The target is the T9SS type A sorting domain-containing protein from Kaistella carnis, possibly one domain of a longer chain. Domains of this family typically mark bacterial proteins for export through the type IX secretion system.

Target: MQITQSVLAVSDSQKSQVSVYPNPTSDFIKIQNVKELQNVRIFDMSGKIVNETSSSHIDVRNLSAGQYILNIYSGNEVISRKFIKK

The binder is an antibody Fv, a heavy-chain and a light-chain variable domain. Residues are numbered sequentially along each chain as shown, not by an antibody scheme.

Starting design: VH: QVQLQESGPGLVKPSETLSLTCTVSGGSIRLYFWSWIRQPPGKGLEWIGYINASELTAYNPSLKSRVTISVDTAKNQFSLNLNSVTAADTAVYYCARVDWGRFPGSDPEIGIDVWGQGTPVTVSS VL: DIVMTQSPLSLPVTPGEPASMSCRSSQSLQVSEDDNILDWYLQKPGQSPQLLIYLGSNRASGVSDRFSGSGSGTNFTLKISRVEAEDVGVYYCMQRTFEGFTFGPGTKVDIK

Co-folded model of the target and the binder:
């Protein structure tokens, strides 16, 4: 019976492929190459949740200019990305 | 039950690199943030930095030029490298799990909910 | 950089009586109407720190209801309604933003 190390490598491979664009952005961000998207939280750098959605296309026009953390909840993973709102 | 165990040398010479590893057992490294914290003898707690499985990091500004935290999801471990150490880096070093929550309404943002037992490190010739 | 202060730095206590200590931040830690990103930890002698209170006022699992946290913005209080001998140790507040964490200097609680 083949044992499991390759399964862990496959999970890491999905993480490296997830992209968030455009960055910087003025209007929208899109999340690409995520499987099993469950939820997305956007935090400002103080830790305040400024948006939450299950959509991979997110309107950010109402956010103040600055740096933000995007947490993408997918399967048993949290995938984090930074983006800049202009 | 999640347990964290620090490992690495207890004695490091000045100017060399301090390297520590935290092994996570009984749970997955993928859903949490992971932090290093230190405590010099007789002094308070000092945060060093955090990392998550996506390699999102932050570091204490006073240490930022000398510190690197890394994660190895295949081994369920994360590590600390602190370069160019001096006697001021003598401390007990803790690894810790940070729970920033999975979903609103179901998992609250708890902060540092699991601590390792700590490993003393002395910087001396 | 967020500066955290605690007072008093040393707090002698008598078992059975209430105790109170404060933590102050240089910036607001409020992130919602009800939540502040401020946690409290107890480090008993010879032990690792343990979480007592998270998000300003929520008790961690297994923590006695003798402990309560309150406050908002920049000013926070930890209270022990009836001190027990096992409450001896150093109490730290901590802020956690995505830019980094900062511990306060600690309040050392000792039996008189």
């Amino acid at each position: 019976m083949q044992i499991t190390q390759s399964v862990l490598a496959v999970s890491d491979s999905q993480k490296s492929q997830v992209s968030v664009y455009p960055n910087p952005t003025s209007d929208f961000i899109k999340i690409q190459n995520v499987k099993e998207l469950q939820n997305v939280r956007i935090f400002d750098m103080s830790g305040k949740i400024v948006n939450e959605t299950s959509s991979s296309h997110i309107d950010v026009r109402n956010l103040s200019a600055g740096q933000y953390i995007l947490n993408i909840y997918s399967g048993n993973e949290v995938i984090s990305r930074k983006f800049i709102k202009k | 039950q999640v347990q964290l165990q620090e490992s690495g040398p207890g004695l490091v010479k000045p100017s060399e690199t301090l390297s520590l590893t935290c092994t996570v057992s009984g749970g997955s490294i993928r859903l949490y943030f992971w932090s290093w914290i230190r405590q010099p003898p007789g002094k308070g707690l000092e945060w060093i930095g955090y990392i998550n499985a996506s390699e999102l990091t932050a570091y204490n500004p006073s240490l930022k030029s000398r510190v690197t935290i890394s994660v190895d999801t295949a081994k369920n471990q994360f590590s600390l490298n602190l370069n160019s150490v001096t006697a001021a880096d003598t401390a007990v070093y803790y690894c810790a799990r940070v729970d920033w929550g999975r979903f609103p309404g179901s998992d609250p943002e708890i902060g540092i909910d699991v601590w390792g037992q700590g490993t003393p490190v002395t910087v001396s010739s | 950089d967020i500066v955290m202060t605690q007072s008093p730095l040393s707090l002698p206590v008598t078992p059975g009586e209430p105790a109170s200590m404060s933590c102050r931040s240089s910036q607001s830690l409020q992130v919602s109407e009800d939540d502040n990103i401020l946690d409290w930890y107890l480090q008993k002698p010879g032990q690792s720190p343990q979480l007592l209170i998270y998000l300003g006022s929520n008790r961690a699992s297994g923590v006695s209801d003798r402990f309560s946290g309150s406050g908002s913005g920049t000013n926070f209080t930890l209270k022990i309604s009836r001190v027990e001998a096992e409450d001896v140790g150093v109490y730290y507040c901590m802020q956690r933003t995505f830019e980094g964490f900062t511990f306060g200097p600690g309040t050392k609680v000792d039996i008189k």

All structures and binding outcomes here are computed predictions; none has been measured.

The site is mostly strands joined by loops, with a short helical stretch at one edge. One region runs from target N39 to D44 into the loop M45 to K48, with I69 and Y73 alongside. Another runs from N76 to K82, near D12 and K15. Nonpolar patches (F43, M45, I69, V78, I79) lie among bases (K15, R41, K48, K82) and acids (D12, E52, E77), so a binder must match both grease and charge.

In the starting model, the first two heavy-chain CDRs cover the N76 to K82 region, the heavy-chain CDR3 reaches N39, R41 and E52, and the light chain covers F43 to K48. Each mutant below is compared with the reference, the best design so far, and replaces it only if predicted to be better.

## Heavy-chain L56→H with light-chain T97→G

Set against the reference, the L56→H/T97→G mutant is predicted to underperform it by a wide margin. Heavy-chain L56, in CDR2, lies against target I69, S80 and K82, while light-chain T97, in CDR3, rests on S46. The mutant's model gives no trustworthy placement on the target, so its new contacts cannot be read. One plausible factor is that histidine is more polar than leucine and suits I69 less well, but the pair was not separated. The reference stays.

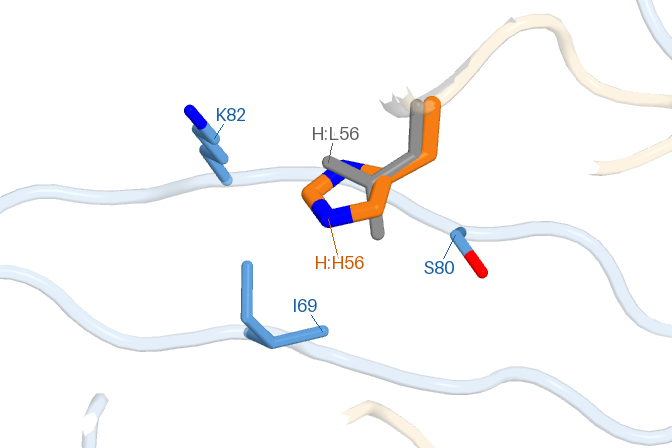
Heavy-chain L56→H laid onto the earlier design's pose, with the old side chain gray, the new one orange, and target residues I69, S80 and K82 blue. Throughout, dashed lines are the polar contacts of just the one model drawn; the text follows the consensus of the predictions, so the two can differ.

## Heavy-chain F103→D

The F103→D mutant is probably looser than the reference, by a plain margin in the prediction. F103 sits in the heavy-chain CDR3, where its ring lies against target Q38 and N39 and its backbone hydrogen-bonds to R41. With aspartate, the model no longer settles on a reliable pose. A likely reason is that a negative charge is a poor replacement for a nonpolar ring here, even with R41 close by. The reference is unchanged.

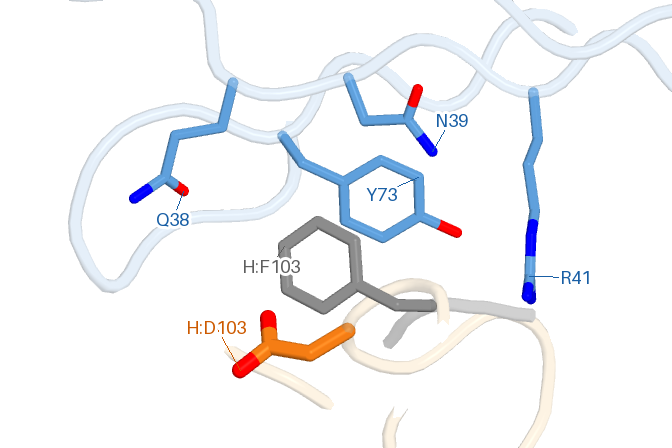
Heavy-chain F103→D, shown with target residues Q38, N39, R41 and Y73.

## Heavy-chain R30→Q

Carrying R30→Q, the binder is predicted to be impaired in binding relative to the reference. R30, in the heavy-chain CDR1, packs against target E77 and forms a salt bridge with it. Q30 only grazes S13 and V78. Glutamine is polar but uncharged, so it cannot replace that salt bridge, which probably explains at least part of the loss.

The CDR3 also shifts: F103 gives up its contacts with Q38, N39 and R41, while the backbone of R102 bonds to Y73 and P104 moves onto N39 and Y73. The change is not kept.

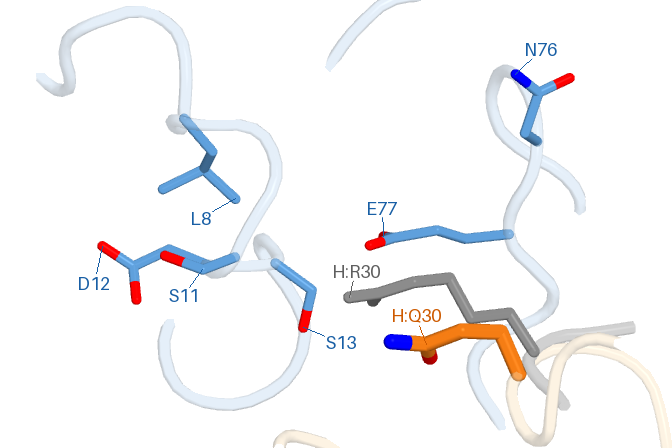
Heavy-chain R30→Q, shown with target residues L8, S11, D12, S13, N76 and E77.

## Heavy-chain F103→N

The F103→N mutant is predicted to bind about as strongly as the reference. The phenylalanine's packing on target Q38 and N39 and its backbone bond to R41 disappear, and N103 merely brushes Y73. Next door, P104 leaves E52 and packs on N39 and Y73, which may offset what is lost.

Asparagine is close to aspartate in size but carries no charge. Comparing the two suggests that the acid's charge, more than the missing ring, is the problem at this position. Without a predicted gain, the reference stays.

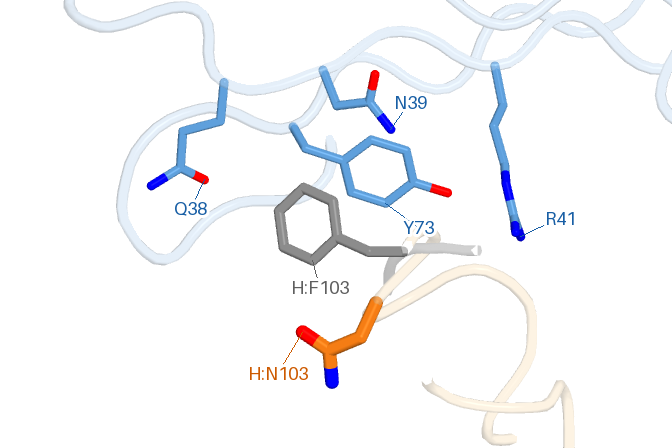
Heavy-chain F103→N, shown with target residues Q38, N39, R41 and Y73.

## Heavy-chain L31→T with F33→N

Against the reference, the L31→T/F33→N mutant is predicted to underperform by a large margin. Both residues belong to the heavy-chain CDR1. L31 packs on target N76 and E77, while F33 lightly touches S80. The mutant has no dependable modelled pose, so neither new side chain can be assigned a contact. Replacing two nonpolar side chains with polar ones may weaken this part of the binder, but the result cannot be divided between them. The reference stands.

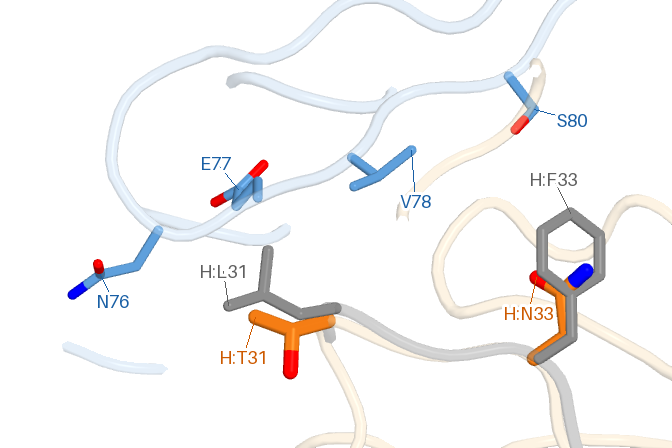
Heavy-chain L31→T/F33→N laid onto the earlier design's pose, with target residues N76, E77, V78 and S80.

## Heavy-chain F103→T

The F103→T mutant is probably indistinguishable from the reference. The ring's contacts with target Q38 and N39 go, along with the backbone bond to R41, leaving T103 just touching R41. P104 again picks up N39.

Threonine, like asparagine, is uncharged and smaller than phenylalanine. The predictions therefore suggest that position 103 tolerates losing its ring as long as no negative charge replaces it. The reference is retained.

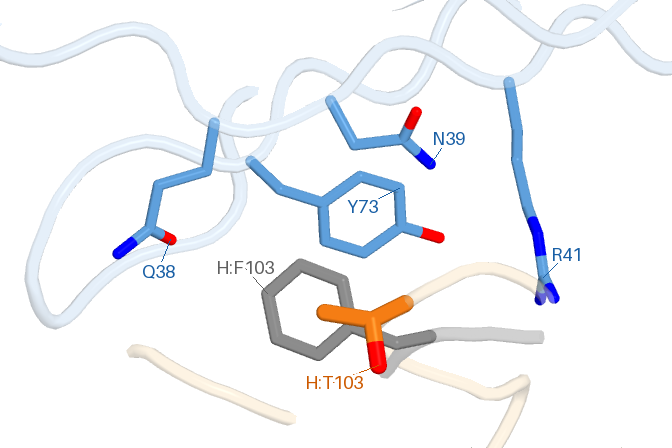
Heavy-chain F103→T, shown with target residues Q38, N39, R41 and Y73.

## Heavy-chain G101→Y

Carrying G101→Y, the binder is predicted to be improved in binding relative to the reference. G101, in the heavy-chain CDR3, has no side chain to offer and only skims target R41 and Y73. Y101 packs on F43, its side chain hydrogen-bonds to the backbone of G47, and its own backbone bonds to Y73. Tyrosine suits this spot, plausibly because it combines an aromatic ring for F43 with a polar hydroxyl.

Nearby, F103 loses its packing on Q38 and N39, and P104 trades E52 for N39 and Y73. This mutant becomes the new reference, so later changes are made with Y101 in place.

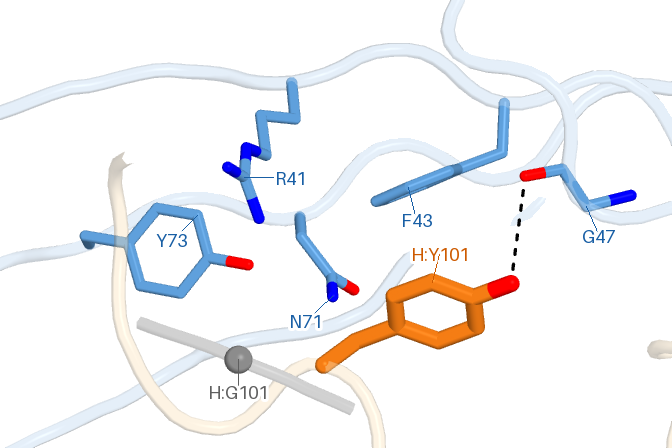
Heavy-chain G101→Y, shown with target residues R41, F43, G47, N71 and Y73.

## Heavy-chain R30→F with light-chain F98→S

The R30→F/F98→S mutant is predicted to bind far less strongly than the reference. In the current model, heavy-chain R30 forms its salt bridge with target D12 instead of E77. Light-chain F98, in CDR3, packs on F43, M45, G47 and I69, and its backbone bonds to the backbone of M45.

The mutant yields no reliable pose. Phenylalanine cannot form the salt bridge, and serine is too small and polar to cover these nonpolar residues as F98 does. Either loss could matter, and this pair does not show which matters more. The reference stays.

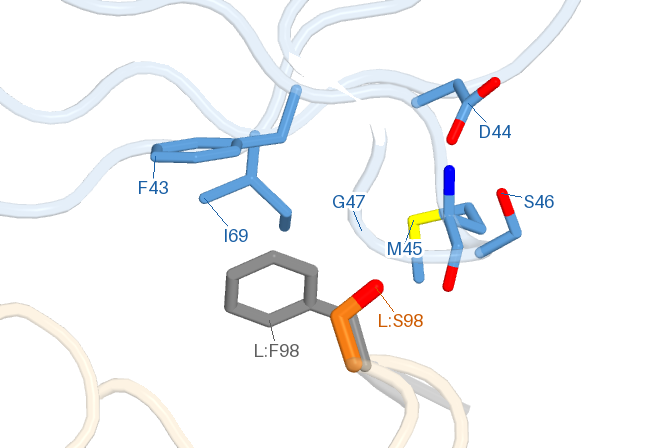
Light-chain F98→S laid onto the earlier design's pose, with target residues F43, D44, M45, S46, G47 and I69.

## Heavy-chain G105→D

Against the reference, the G105→D mutant is predicted to match it. G105 lies in the heavy-chain CDR3 and just touches target R41; D105 does the same. An acid near an arginine might be expected to form a salt bridge, but the model shows none, which fits the flat result. The reference is kept.

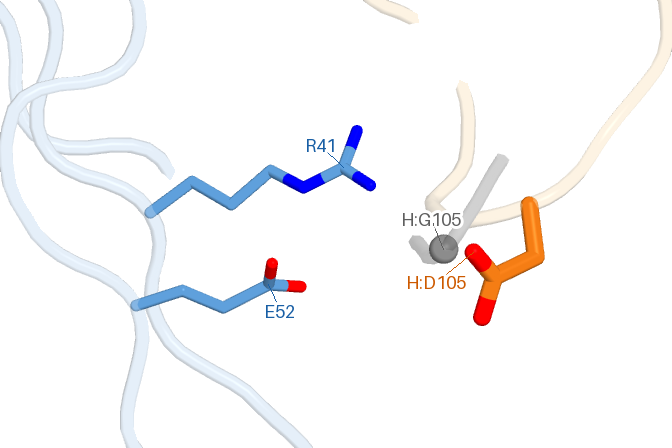
Heavy-chain G105→D, shown with target residues R41 and E52.

## Heavy-chain T57→N

The T57→N mutant is probably indistinguishable from the reference. T57, in the heavy-chain CDR2, only skims target K82, and N57 has the same faint contact. Exchanging one small, uncharged polar residue for another at the rim changes little in the model. The reference remains.

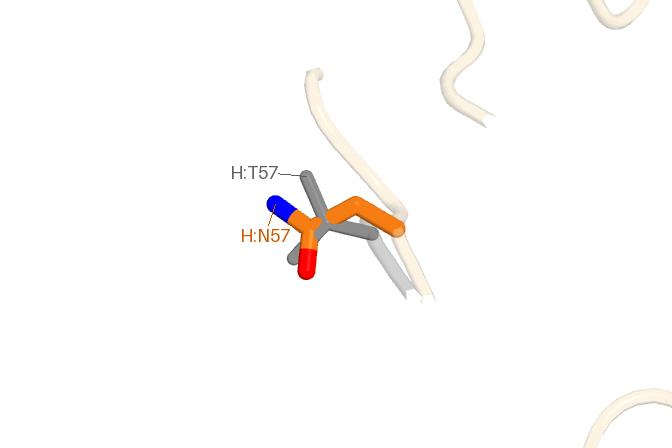
Heavy-chain T57→N, with no target residue close enough to be drawn.

## Heavy-chain N52→D

Carrying N52→D, the binder is predicted to be impaired in binding relative to the reference. N52, in the heavy-chain CDR2, hydrogen-bonds to target S80. D52 is nearly the same size but charged, and it only brushes S80. The lost hydrogen bond is a reasonable explanation, and the close match in size points to the charge as the likely cause. The reference stays.

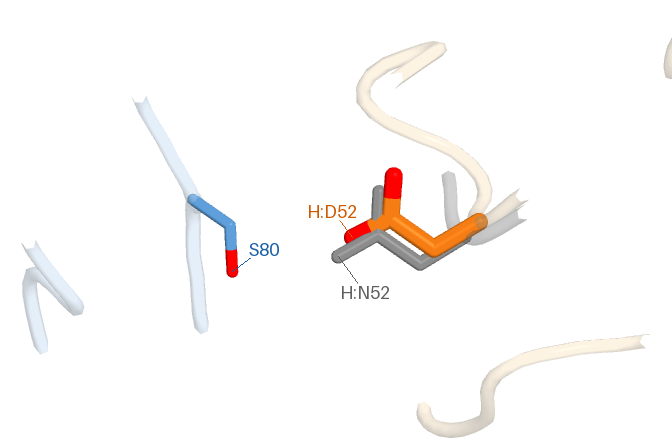
Heavy-chain N52→D, shown with target residue S80.

## Heavy-chain L31→A

The L31→A mutant is predicted to bind about as strongly as the reference. In the current model, L31 packs on target E77 and V78, while A31 only grazes V78. Trimming a nonpolar side chain to a smaller nonpolar one appears tolerable here, so the leucine's full bulk is not essential in the prediction. No replacement is made.

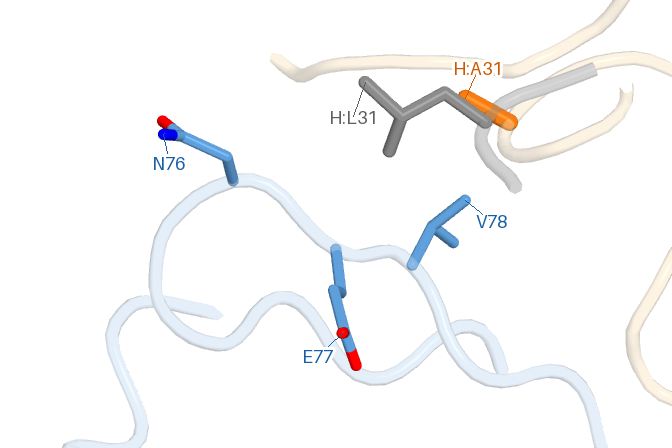
Heavy-chain L31→A, shown with target residues N76, E77 and V78.

## Heavy-chain Y101→G with G105→S

Against the reference, the Y101→G/G105→S mutant is predicted to underperform. Restoring glycine at 101 removes the packing on target F43 and the side-chain bond to G47, leaving only the backbone bond to Y73. S105, like G105, barely meets R41.

F103 packs on Q38 and N39 again, P104 leaves N39 and Y73, and S54 shifts from S80 to I79. The missing tyrosine contacts are the likelier cause, in line with the earlier gain from adding that residue, though the pair alone does not prove it. Y101 stays in the reference.

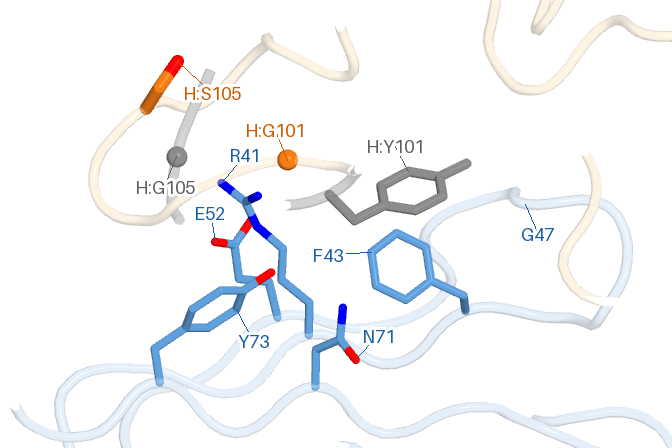
Heavy-chain Y101→G/G105→S, shown with target residues R41, F43, G47, E52, N71 and Y73.

## Heavy-chain L31→T with N52→D

The L31→T/N52→D mutant is probably much looser than the reference. T31 leaves target E77 and V78 and only touches K15, while D52 loses the hydrogen bond to S80. S54 and L56 also stop packing on S80, though F33 now does.

N52→D is already predicted to be harmful by itself, and a polar residue at 31 may add to the damage. How much each contributes is unresolved. The reference is unchanged.

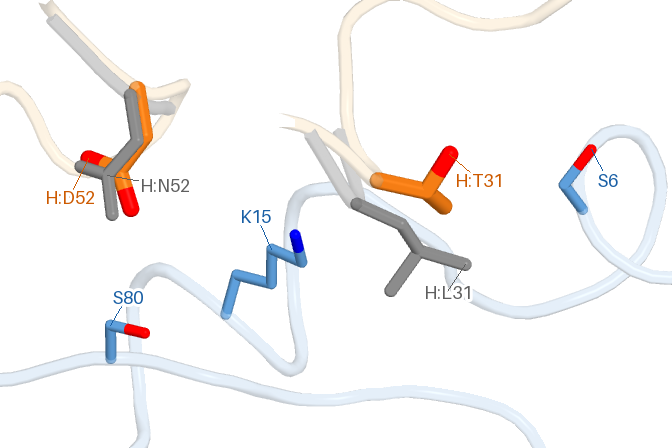
Heavy-chain L31→T/N52→D, with the old binder laid onto the new pose and target residues S6, K15 and S80.

## Heavy-chain N52→Q with L56→P

Carrying N52→Q/L56→P, the binder is predicted to be severely impaired in binding relative to the reference. Q52 keeps the amide but is longer than asparagine, and it only brushes target S80. P56 still packs on I69 but no longer on S80 or K82. S54 loses both its packing and its hydrogen bond at S80.

The hold on S80 is thus weakened from several directions, a likely reason for the drop, with the two changes inseparable. The reference stays.

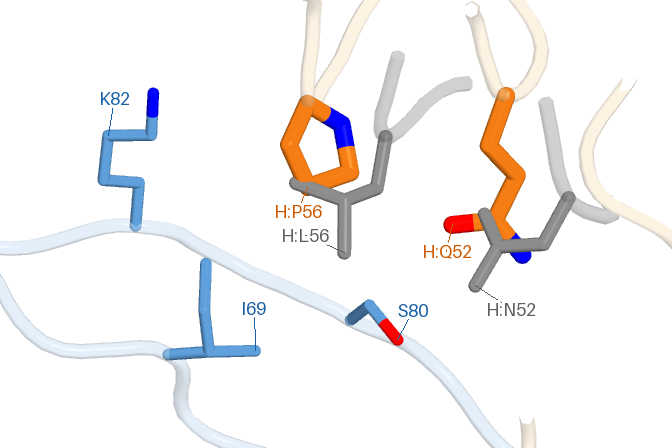
Heavy-chain L56→P/N52→Q, shown with target residues I69, S80 and K82.

## Heavy-chain G105→H with E109→D

The G105→H/E109→D mutant is predicted to bind more strongly than the reference. H105 lightly touches target N39, R41 and E52, where G105 reached only R41. Residue 109, also in the heavy-chain CDR3, has no steady target contact before or after.

Elsewhere, Y101 adds packing on G47, P104 gains a backbone bond to R41, and S54 packs on I79 instead of S80. These shifts fit a better-seated CDR3, but the contacts do not show which change is responsible. Both are carried into the new reference.

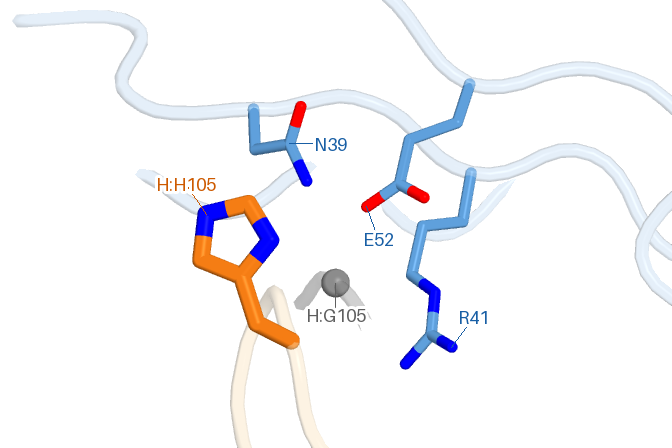
Heavy-chain G105→H, shown with target residues N39, R41 and E52.

## Heavy-chain L31→K with light-chain T97→S

Against the reference, the L31→K/T97→S mutant is predicted to underperform. Heavy-chain K31 packs on target N76 instead of E77 and V78, and no salt bridge to E77 appears. Light-chain S97 still rests on S46, as T97 did. S54 regains S80, but Y101 loses its packing on G47.

Exchanging a nonpolar side chain for a charged one beside V78 may be the main cost, though the pairing leaves that uncertain. The reference remains.

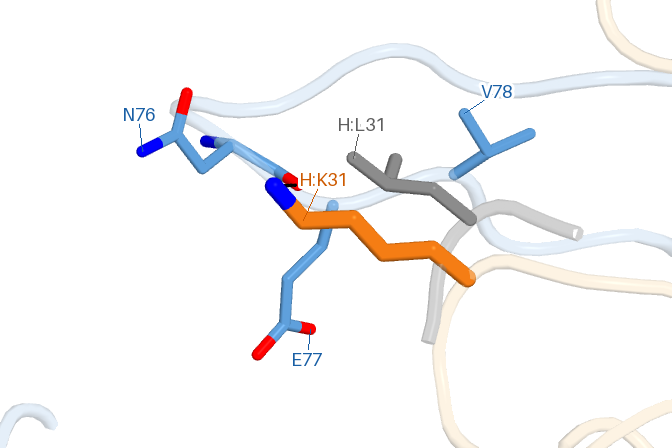
Heavy-chain L31→K, shown with target residues N76, E77 and V78.

## Heavy-chain S54→Y

The S54→Y mutant is probably looser than the reference. S54, in the heavy-chain CDR2, packs on target I79, and its side chain hydrogen-bonds to the backbone of S80. Y54 keeps the I79 contact but loses that bond. N52 also loses its bond to S80, and Y101 its packing on G47. Tyrosine's much larger size probably disturbs a closely fitted region. The reference stays.

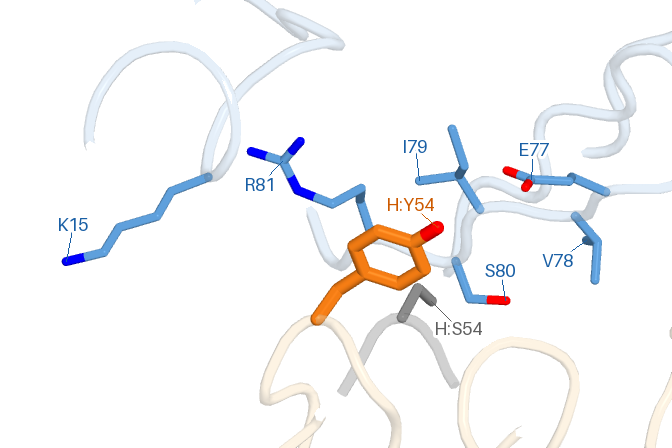
Heavy-chain S54→Y, shown with target residues K15, E77, V78, I79, S80 and R81.

## The resulting design

The best design carries heavy-chain G101→Y, G105→H and E109→D, and it is predicted to bind far more strongly than the starting design.

Final design: VH: QVQLQESGPGLVKPSETLSLTCTVSGGSIRLYFWSWIRQPPGKGLEWIGYINASELTAYNPSLKSRVTISVDTAKNQFSLNLNSVTAADTAVYYCARVDWYRFPHSDPDIGIDVWGQGTPVTVSS VL: DIVMTQSPLSLPVTPGEPASMSCRSSQSLQVSEDDNILDWYLQKPGQSPQLLIYLGSNRASGVSDRFSGSGSGTNFTLKISRVEAEDVGVYYCMQRTFEGFTFGPGTKVDIK

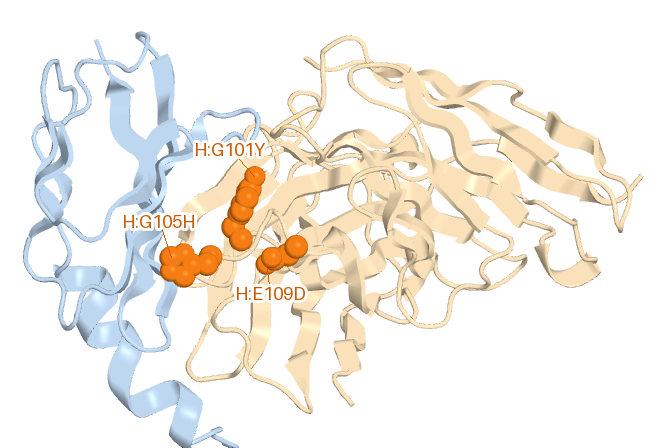
The whole final complex, with the target pale blue, the binder pale orange, and the side chains that differ from the start shown as orange spheres.

## What this target wants from a binder

The predictions favor an aromatic residue with a polar group at heavy-chain 101, where tyrosine meets target F43, G47 and Y73. Position 105 accepts aspartate without gain; histidine appears only in a favorable pair, so its own value is uncertain.

At heavy-chain 52 and 54, they favor a compact, neutral polar pair, asparagine and serine, to hold S80. Avoid aspartate at 52 and tyrosine at 54. Glutamine at 52 also looks risky, though it was tried only alongside a change at 56. Leucine at 56 suits I69, and both mutants that replace it are predicted to fare much worse, always with a second change.

At heavy-chain 30, keep a positive charge for D12 or E77. At 31, stay nonpolar: alanine is tolerated, while threonine and lysine appear only in weaker pairs. At 103, neutral residues are acceptable but aspartate is not.

On the light chain, a large aromatic at 98 looks well matched to F43, M45 and I69, although its replacement was never tested alone. Heavy-chain 57, at the rim, offers little leverage.